Reading a nanobody interface on a bacterial monooxygenase

The surface this nanobody covers is a mostly helical patch on an antibiotic biosynthesis monooxygenase from an Alphaproteobacteria bacterium. It combines a small nonpolar area with charged and polar side chains. All structures and binding outcomes here are computed predictions, with no experiment behind them.

Target sequence: MSCVHTAHLVLKPECIERFKARIRKHAEMCLHVEDGCLDFRTFQDREDPTRFMMFEVYADKDADTVHRNTPHFKQLRGEIDEWVTEREWWFWEEFSET

Starting nanobody sequence: QVQLVESGGGPVEAGGSLRLSCAASGRIDDSYLMAWFRQAPGKEREFLSVLFLKSGYTSIADSVKGRFTMSRDPAKITVYLQMNGLKPEDTAVYYCAAGSKENVGDYSDESDADDWGQGTQVTVSS

A model of the two together, with the target as the first chain:
């Protein structure tokens, strides 16, 4: 069963454009390097430009764990930790009836 | 353990086109990314383009988007950089690079590449 999580970040205002460029590269690394990354999309809040959400889908929990141990994940975290003021992760289960 | 050989550089007039080639050999497979960088005199090496060998997906730097495109030979591990609308500021040594997914954290970071070609000179006259 696929593993869905959302990452919720608040950036320092001066880091917004740098973050947008960096996260785009990260999404490409995830999608095209990780066999288990099925989707990676980035969103900016419509009203507060400092707020971002990444929607991520992994094939299973093992794929999610592999993701967090990749060189590109670790490098991203090392770069953006000083840009981010708040972060939260939510984990979701898809239900079969809409 | 990956050998990279660039070719196709040379002099060209402003507005002209060139196609660079990079032939890869050795221990390289679909787990690799291949990239083009360039270095103008007195400047730092600049990322231009990446190709993910497994998916065929490419990404190109904003500074050359619309003028440069990257592609791969379907039969062998050779990548190309098609450069159109060349300008004097495109004068540089162009480098091919390769990195394993196990080592690359940021495809635009030259320090993450494992192997480099010798480079090929592109000179654009005004």
């Amino acid at each position: 069963m696929s593993c869905v999580h959302t990452a919720h970040l608040v950036l320092k205002p001066e880091c917004i454009e740098r973050f947008k460029a960096r996260i785009r590269k990260h999404a490409e690394m995830c999608l095209h390097v990780e066999d288990g990354c099925l989707d990676f999309r980035t969103f900016q809040d419509r009203e507060d430009p400092t707020r971002f959400m990444m929607f991520e889908v992994y094939a299973d929990k093992d794929a999610d764990t592999v993701h967090r141990n990749t060189p590109h994940f670790k490098q991203l975290r090392g770069e953006i930790d000083e840009w981010v003021t708040e972060r939260e992760w939510w984990f979701w289960e898809e239900f079969s009836e809409t | 353990q990956v050998q990279l050989v660039e070719s196709g550089g040379g002099p060209v007039e402003a507005g002209g086109s060139l196609r660079l080639s990079c032939a890869a050999s050795g221990r390289i497979d679909d787990s690799y990314l291949m990239a083009w960088f360039r270095q103008a005199p007195g400047k730092e090496r600049e990322f231009l383009s990446v190709l993910f060998l497994k998916s065929g997906y490419t990404s190109i730097a904003d500074s050359v988007k619309g003028r440069f495109t990257m592609s791969r030979d379907p039969a062998k591990i050779t990548v190309y950089l098609q450069m159109n609308g060349l300008k004097p500021e495109d004068t540089a040594v162009y480098y091919c690079a390769a990195g394993s997914k196990e080592n690359v954290g940021d495809y635009s970071d030259e320090s993450d590449a494992d192997d480099w070609g010798q480079g090929t000179q592109v000179t654009v006259s005004s």

Numbering runs sequentially along each chain and follows no antibody scheme. At the start, the binder's CDR2 loop lies over target Glu28, Met29, His32 and Val33 and reaches Asp35 in a target loop. Its CDR3 shares part of that area and extends to the target's positively charged Arg22 and Lys25. Every substitution is made in the binder, on the running best.

Round 1 changes glycine 99 to leucine in CDR3, where the glycine has no lasting contact with the target. What this substitution does, basically, is boost predicted binding, and it is carried forward. Leucine makes no lasting contact either, but the backbone of binder Asn103 gains a hydrogen bond to target Gln75. Replacing a flexible glycine may help settle the loop.

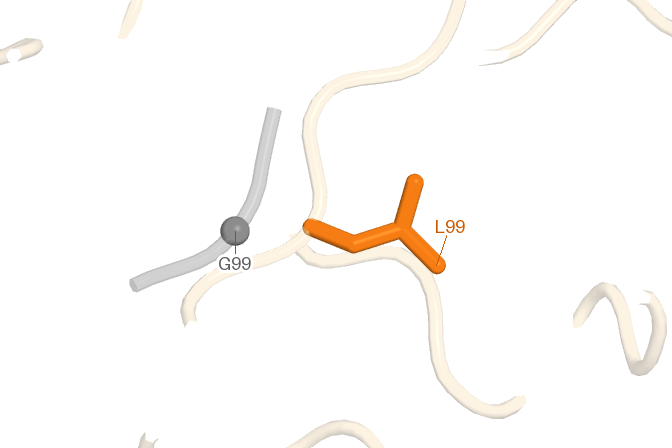
Glycine 99 to leucine, with the old side chain gray and the new one orange; target residues, blue in close-ups, are too distant to appear here. These views use one predicted model apiece and draw its polar contacts as dashes; only those that persist from model to model count as bonds in the text.

Round 2 changes valine 104 to tryptophan and aspartate 112 to asparagine. The valine rests on target Met29, and the aspartate grazes target Gln75. The resulting design is predicted to be a far looser binder than the running best. It has no reliable placement on the target. Tryptophan may be too bulky, though the pair does not separate the two effects.

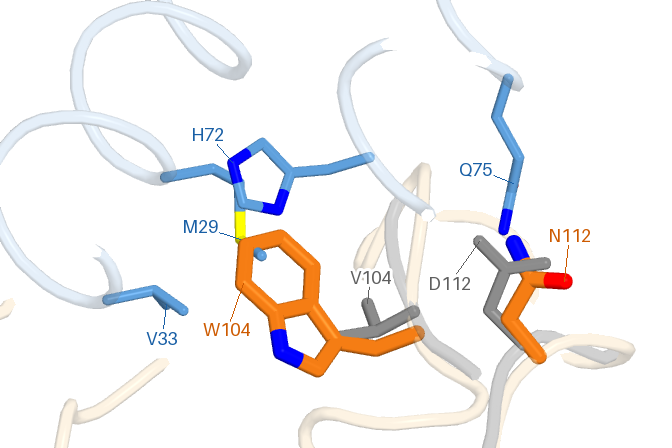
Valine 104 to tryptophan and aspartate 112 to asparagine, overlaid on the earlier pose with target Met29, Val33, His72 and Gln75.

Round 3 changes phenylalanine 52 to serine in CDR2, where the ring lies against target Glu28, Met29, His32 and Val33. For this binder, modelled association is strongly disfavored relative to the running best. No convincing complex emerges. A small polar serine probably cannot replace the broad packing of an aromatic ring.

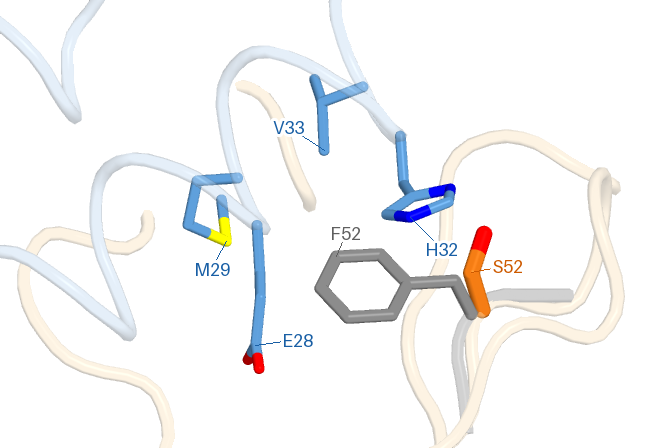
Phenylalanine 52 to serine, overlaid on the earlier pose with target Glu28, Met29, His32 and Val33.

Round 4 changes aspartate 106 to glutamate. This CDR3 aspartate packs against and forms salt bridges with target Arg22 and Lys25, close to the like-charged target Glu79. The predicted binding call is a large loss. Glutamate still touches target Arg22 but pairs only with target Lys25, and the backbones of binder Asn103 and Gly105 lose their hydrogen bonds to target Gln75. The charge is unchanged, so the extra methylene probably displaces the loop.

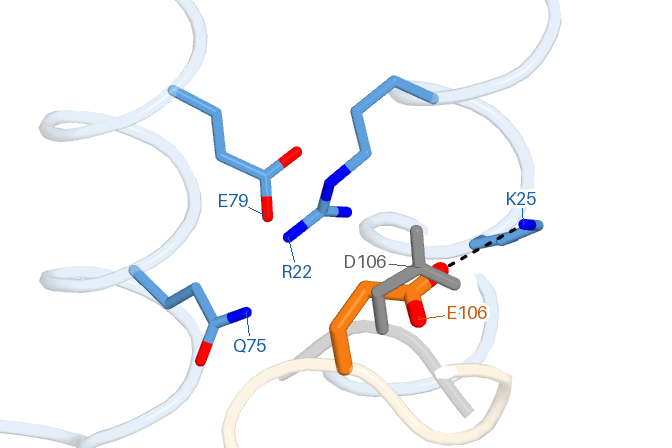
Aspartate 106 to glutamate, with target Arg22, Lys25, Gln75 and Glu79.

Round 5 changes phenylalanine 52 to histidine and tyrosine 57 to leucine. The phenylalanine covers the patch around target Met29, while the tyrosine lies against target Glu28 and His32 and hydrogen bonds to that glutamate. What the pair does is sharply reduce predicted binding. The binder's position becomes uncertain, perhaps because histidine is more polar than phenylalanine, because leucine lacks the hydroxyl, or both.

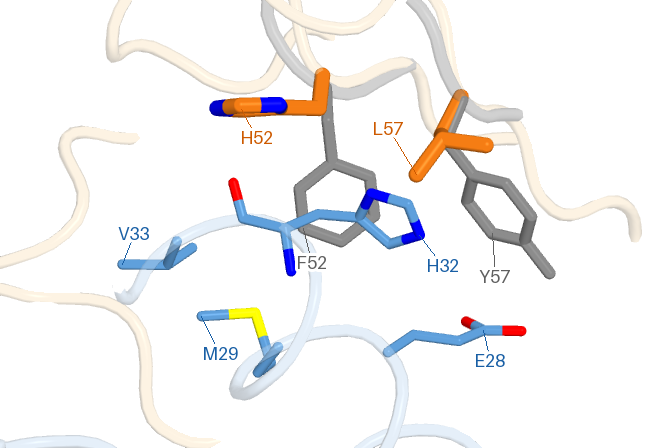
Phenylalanine 52 to histidine and tyrosine 57 to leucine, overlaid on the earlier pose with target Glu28, Met29, His32 and Val33.

Round 6 changes glycine 105 to tyrosine in CDR3. The glycine backbone hydrogen bonds to target Arg22 and Gln75. The variant is modelled as a much looser binder than the running best. Tyrosine settles against target Pro71 and Gln75, but binder Asn103 loses its hydrogen bond and binder Asp106 lets go of target Arg22. Making room for the ring seems to cost more than its packing returns.

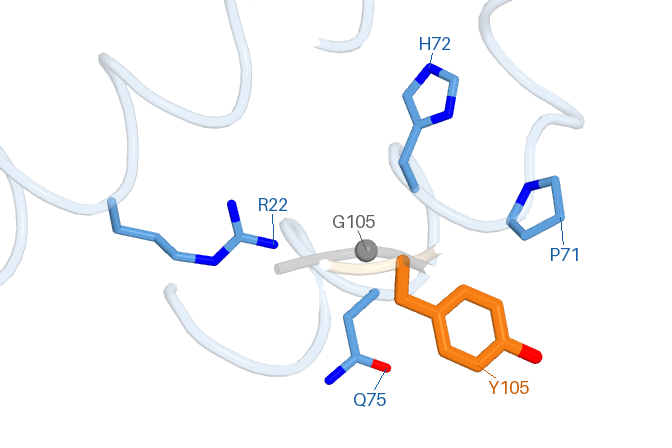
Glycine 105 to tyrosine, with target Arg22, Pro71, His72 and Gln75.

Round 7 changes phenylalanine 52 to arginine and asparagine 103 to tyrosine. The ring sits on target Met29 and its neighbors, and the asparagine backbone bonds to target Gln75. Computed association is heavily disfavored relative to the running best. No dependable arrangement is found. A charge plausibly suits the nonpolar patch poorly, although the tyrosine may contribute.

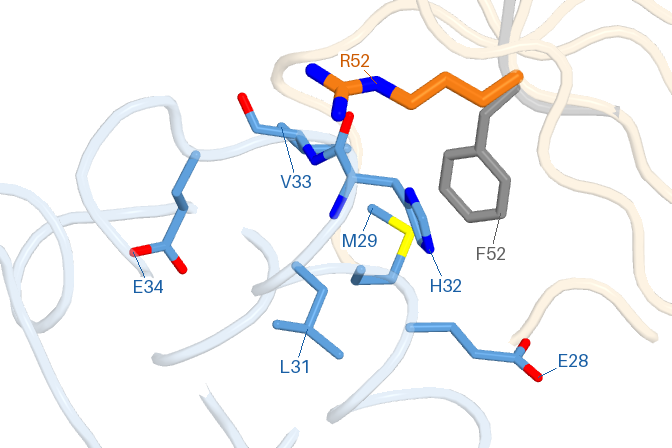
Phenylalanine 52 to arginine, overlaid on the earlier pose with target residues including Glu28, Met29, His32 and Val33.

Round 8 changes tyrosine 57 to methionine and glycine 105 to proline. The tyrosine engages target Glu28 and His32, and the glycine backbone engages target Arg22 and Gln75. The computed binding call is a large loss, with contacts too uncertain to read. Methionine has no hydroxyl, and proline restricts the backbone and removes its amide hydrogen, so either could be responsible.

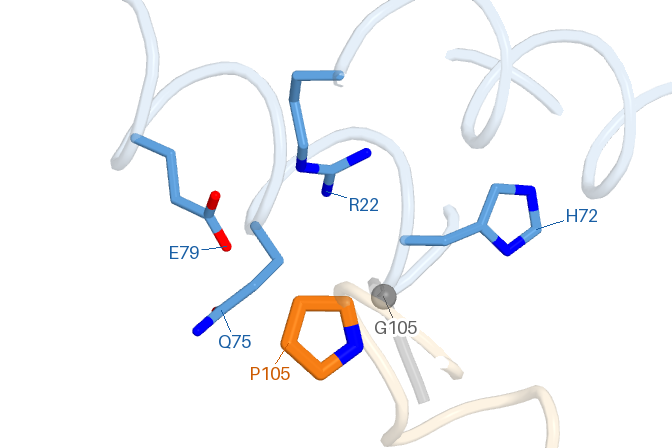
Glycine 105 to proline, with target Arg22, His72, Gln75 and Glu79.

Round 9 changes aspartate 112 to arginine in CDR3, where the aspartate only brushes target Gln75. What this does is boost predicted binding, and Arg112 joins Leu99 in the running best. The arginine packs against target Gln75. Its longer reach may help, as may exchanging a negative charge for a positive one in the neighborhood of target Glu79.

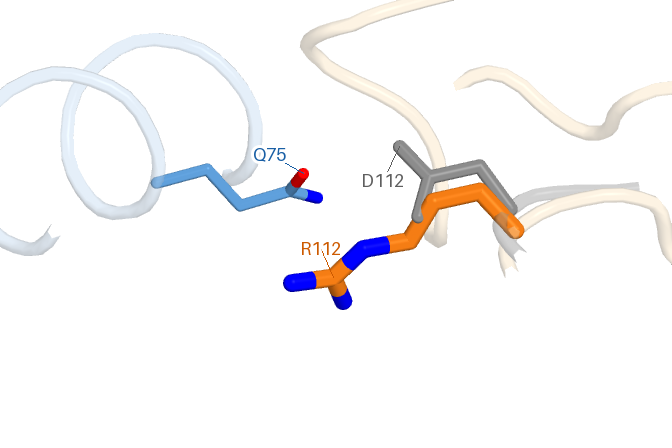
Aspartate 112 to arginine, with target Gln75.

Round 10 changes serine 108 to lysine. This CDR3 serine hydrogen bonds to target Lys25. The result is expected to be a far looser binder than the running best, and it cannot be placed with confidence. The likely reason is that a hydrogen bond acceptor gives way to a long, positive side chain facing another positive charge.

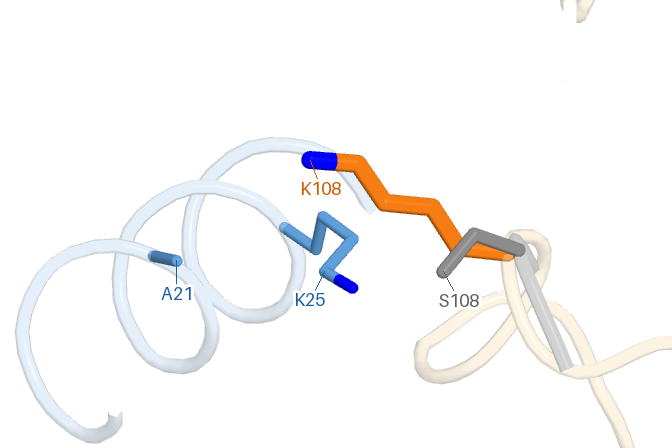
Serine 108 to lysine, overlaid on the earlier pose with target Ala21 and Lys25.

Round 11 changes asparagine 103 to aspartate and arginine 112 to glutamate. Both old residues meet target Gln75, by a backbone hydrogen bond and by packing respectively. For the binder carrying this pair, predicted association is strongly disfavored. The aspartate keeps the backbone bond, while the glutamate loses the packing and sits near target Glu79. Repulsion is a reasonable inference, though neither substitution is tested alone.

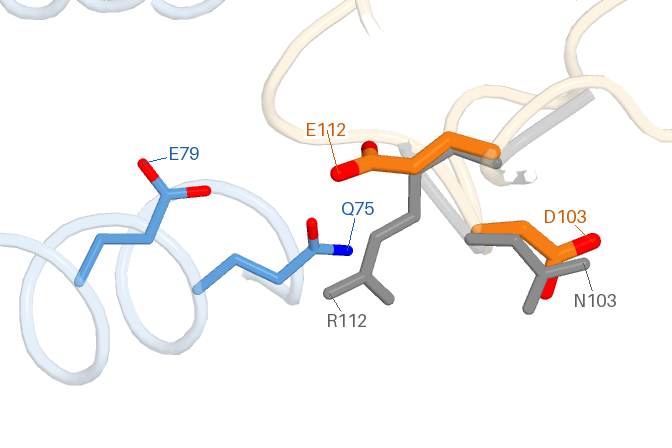
Arginine 112 to glutamate and asparagine 103 to aspartate, with target Gln75 and Glu79.

Round 12 changes asparagine 103 to histidine and glycine 105 to histidine. Both old residues hold target Gln75 through their backbones. The predicted binding call is a heavy loss. There is no trustworthy bound structure to inspect, but the new rings may crowd a turn that runs close to the target.

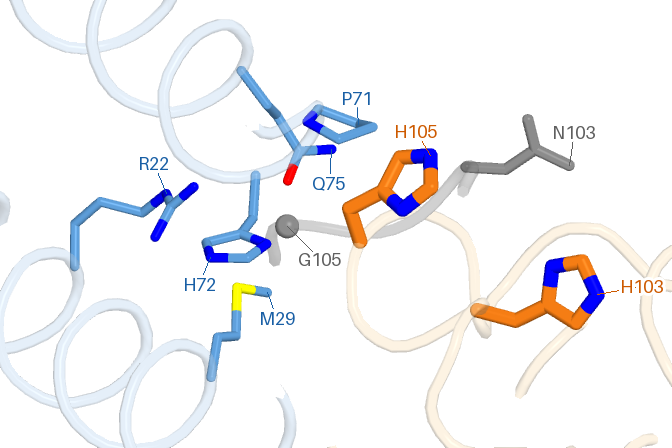
Glycine 105 and asparagine 103 each to histidine, with target Arg22, Met29, Pro71, His72 and Gln75.

Round 13 changes leucine 33 to lysine in CDR1 and serine 108 to asparagine. The leucine lightly touches target Met29 and Val33, and the serine bonds to target Lys25. What the pair does is greatly reduce modelled binding, leaving the binder's position unresolved. A charge beside nonpolar residues, or a larger group in the serine's place, could explain it.

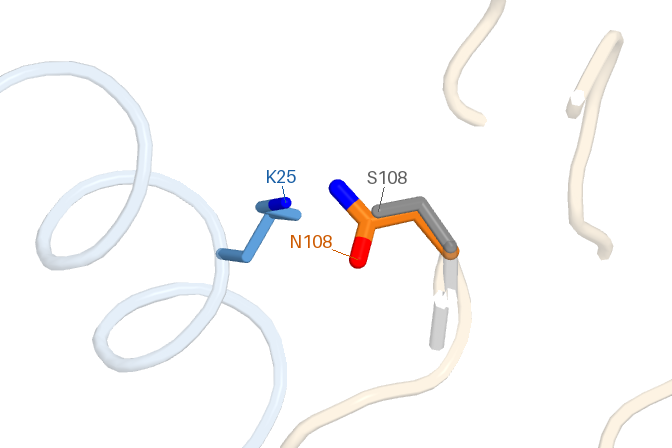
Serine 108 to asparagine, overlaid on the earlier pose with target Lys25.

Round 14 changes tyrosine 57 to arginine and asparagine 103 to glycine. The tyrosine contacts target Glu28 and His32, and the asparagine backbone contacts target Gln75. The resulting binder is predicted to be far looser than the running best. No reliable complex shows arginine pairing with target Glu28. Loss of the ring, added loop flexibility, or both may be the cause.

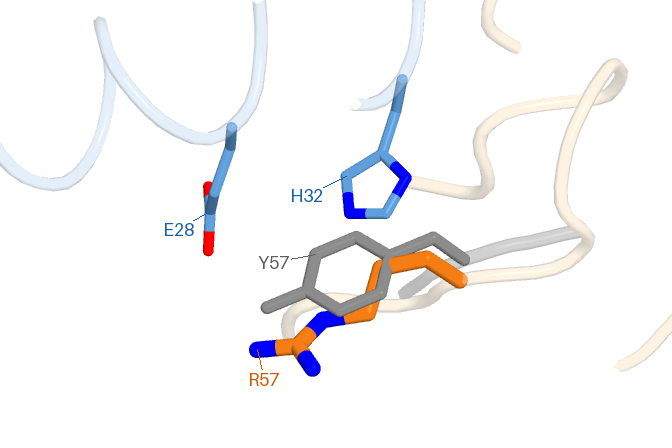
Tyrosine 57 to arginine, with target Glu28 and His32.

Round 15 changes glycine 105 to aspartate. In the running best, the glycine backbone hydrogen bonds to target Gln75. Modelled association for this variant is strongly disfavored, and its placement is uncertain. Since tyrosine alone also fares badly here, the turn probably needs glycine's small size or backbone freedom.

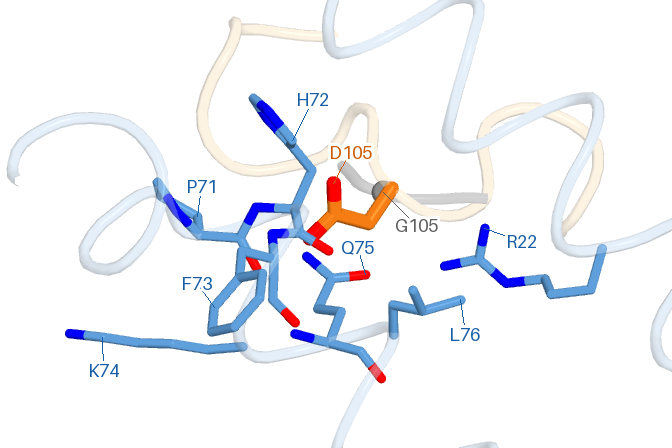
Glycine 105 to aspartate, overlaid on the earlier pose with target residues including Arg22, Pro71, His72 and Gln75.

Round 16 combines glycine 105 to aspartate with arginine 112 to histidine. Both old residues contact target Gln75. The computed binding call is a large loss, again without a credible complex. The aspartate alone suffices for such a result, so we learn little about the histidine except that it offers no rescue.

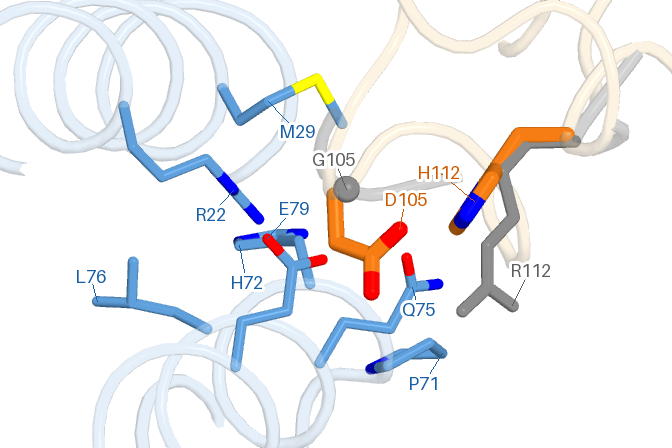
Glycine 105 to aspartate and arginine 112 to histidine, overlaid on the earlier pose with target residues including Arg22, His72, Gln75 and Glu79.

Round 17 changes tyrosine 57 to tryptophan. The tyrosine lies against target Glu28 and His32 and hydrogen bonds to the former. What this does, basically, is reduce predicted binding, though less drastically than the preceding round. Tryptophan keeps the packing on target His32 but loses target Glu28, suggesting that an aromatic ring alone is insufficient.

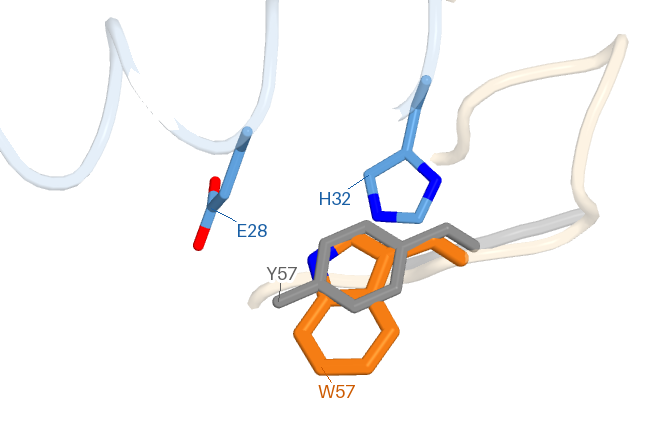
Tyrosine 57 to tryptophan, with target Glu28 and His32.

Round 18 changes tyrosine 57 to serine, starting from the same contacts with target Glu28 and His32. The result is a looser predicted binder than the running best. Serine touches and hydrogen bonds to target His32 but no longer engages target Glu28. Tyrosine's advantage appears to be a hydroxyl held far enough out to reach that carboxylate.

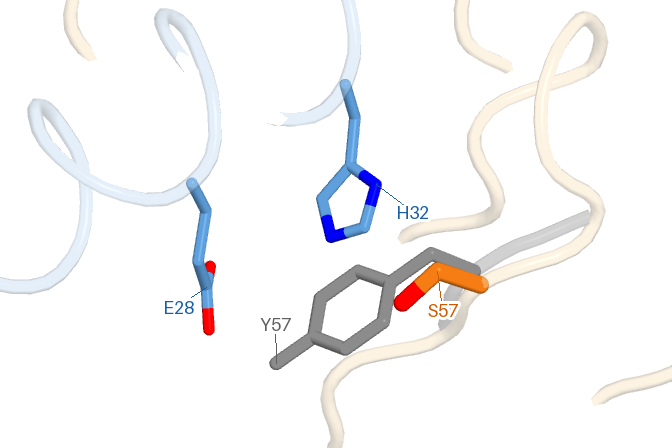
Tyrosine 57 to serine, with target Glu28 and His32.

Round 19 changes serine 55 to threonine in CDR2 and glutamate 102 to aspartate in CDR3. The serine touches and hydrogen bonds to target His32, and the glutamate skims target Pro71. Predicted association is favored over the running best, and both substitutions are kept. The new residues retain the old contacts. Elsewhere, binder Lys54 gains packing on target Val33 and binder Ser59 gains a hydrogen bond to target Glu28, while binder Arg112 loses its packing on target Gln75. CDR2 may be seated better, but neither substitution can be credited alone.

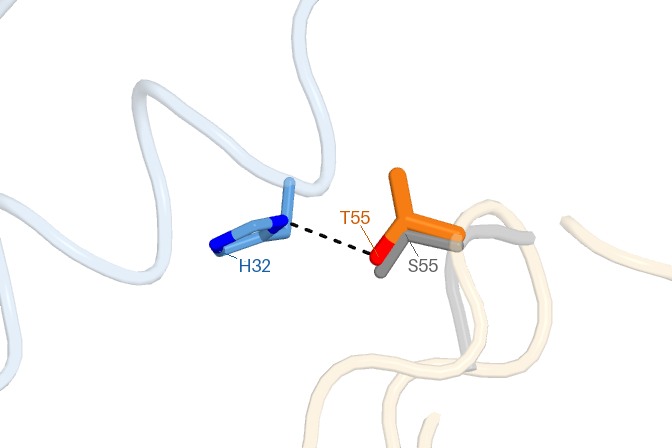
Serine 55 to threonine, with target His32.

The best design overall carries Thr55, Leu99, Asp102 and Arg112. It is predicted to bind far better than the starting nanobody, and its interface is modelled with confidence.

Final sequence: QVQLVESGGGPVEAGGSLRLSCAASGRIDDSYLMAWFRQAPGKEREFLSVLFLKTGYTSIADSVKGRFTMSRDPAKITVYLQMNGLKPEDTAVYYCAALSKDNVGDYSDESRADDWGQGTQVTVSS

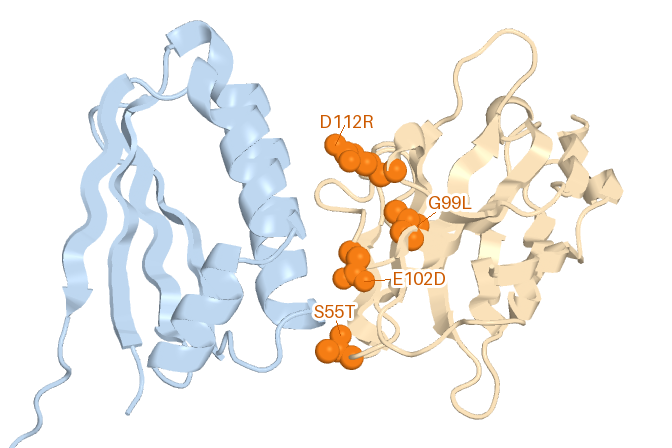
The whole final complex, with the target pale blue, the binder pale orange, and side chains that differ from the start as orange spheres.

In the binder's CDR2, the predictions favor a nonpolar aromatic Phe52 over target Met29, His32 and Val33, and Tyr57 for its ring and its hydrogen bond to target Glu28. A small hydroxyl side chain at binder position 55 suits target His32. Binder Lys54 pairs with target Asp35, and binder Ser59 bonds to target Arg24 and Glu28, though neither position is varied.

In CDR3, they favor the short acidic Asp106 and the small polar Ser108 facing target Lys25, beside the unvaried binder Tyr107 on target Lys25 and Glu28. They also favor keeping binder Gly105, whose backbone joins that of Asn103 in holding target Gln75. Leucine is preferred to glycine at binder position 99, and arginine to aspartate at 112.

The predictions argue against trading binder Phe52 for a polar residue, giving up the Tyr57 hydrogen bond, adding a side chain at 105, lengthening Asp106, or placing a positive charge at 108 or a negative one at 112. On this surface, the predicted gains come from conservative or peripheral changes that leave the central contacts intact.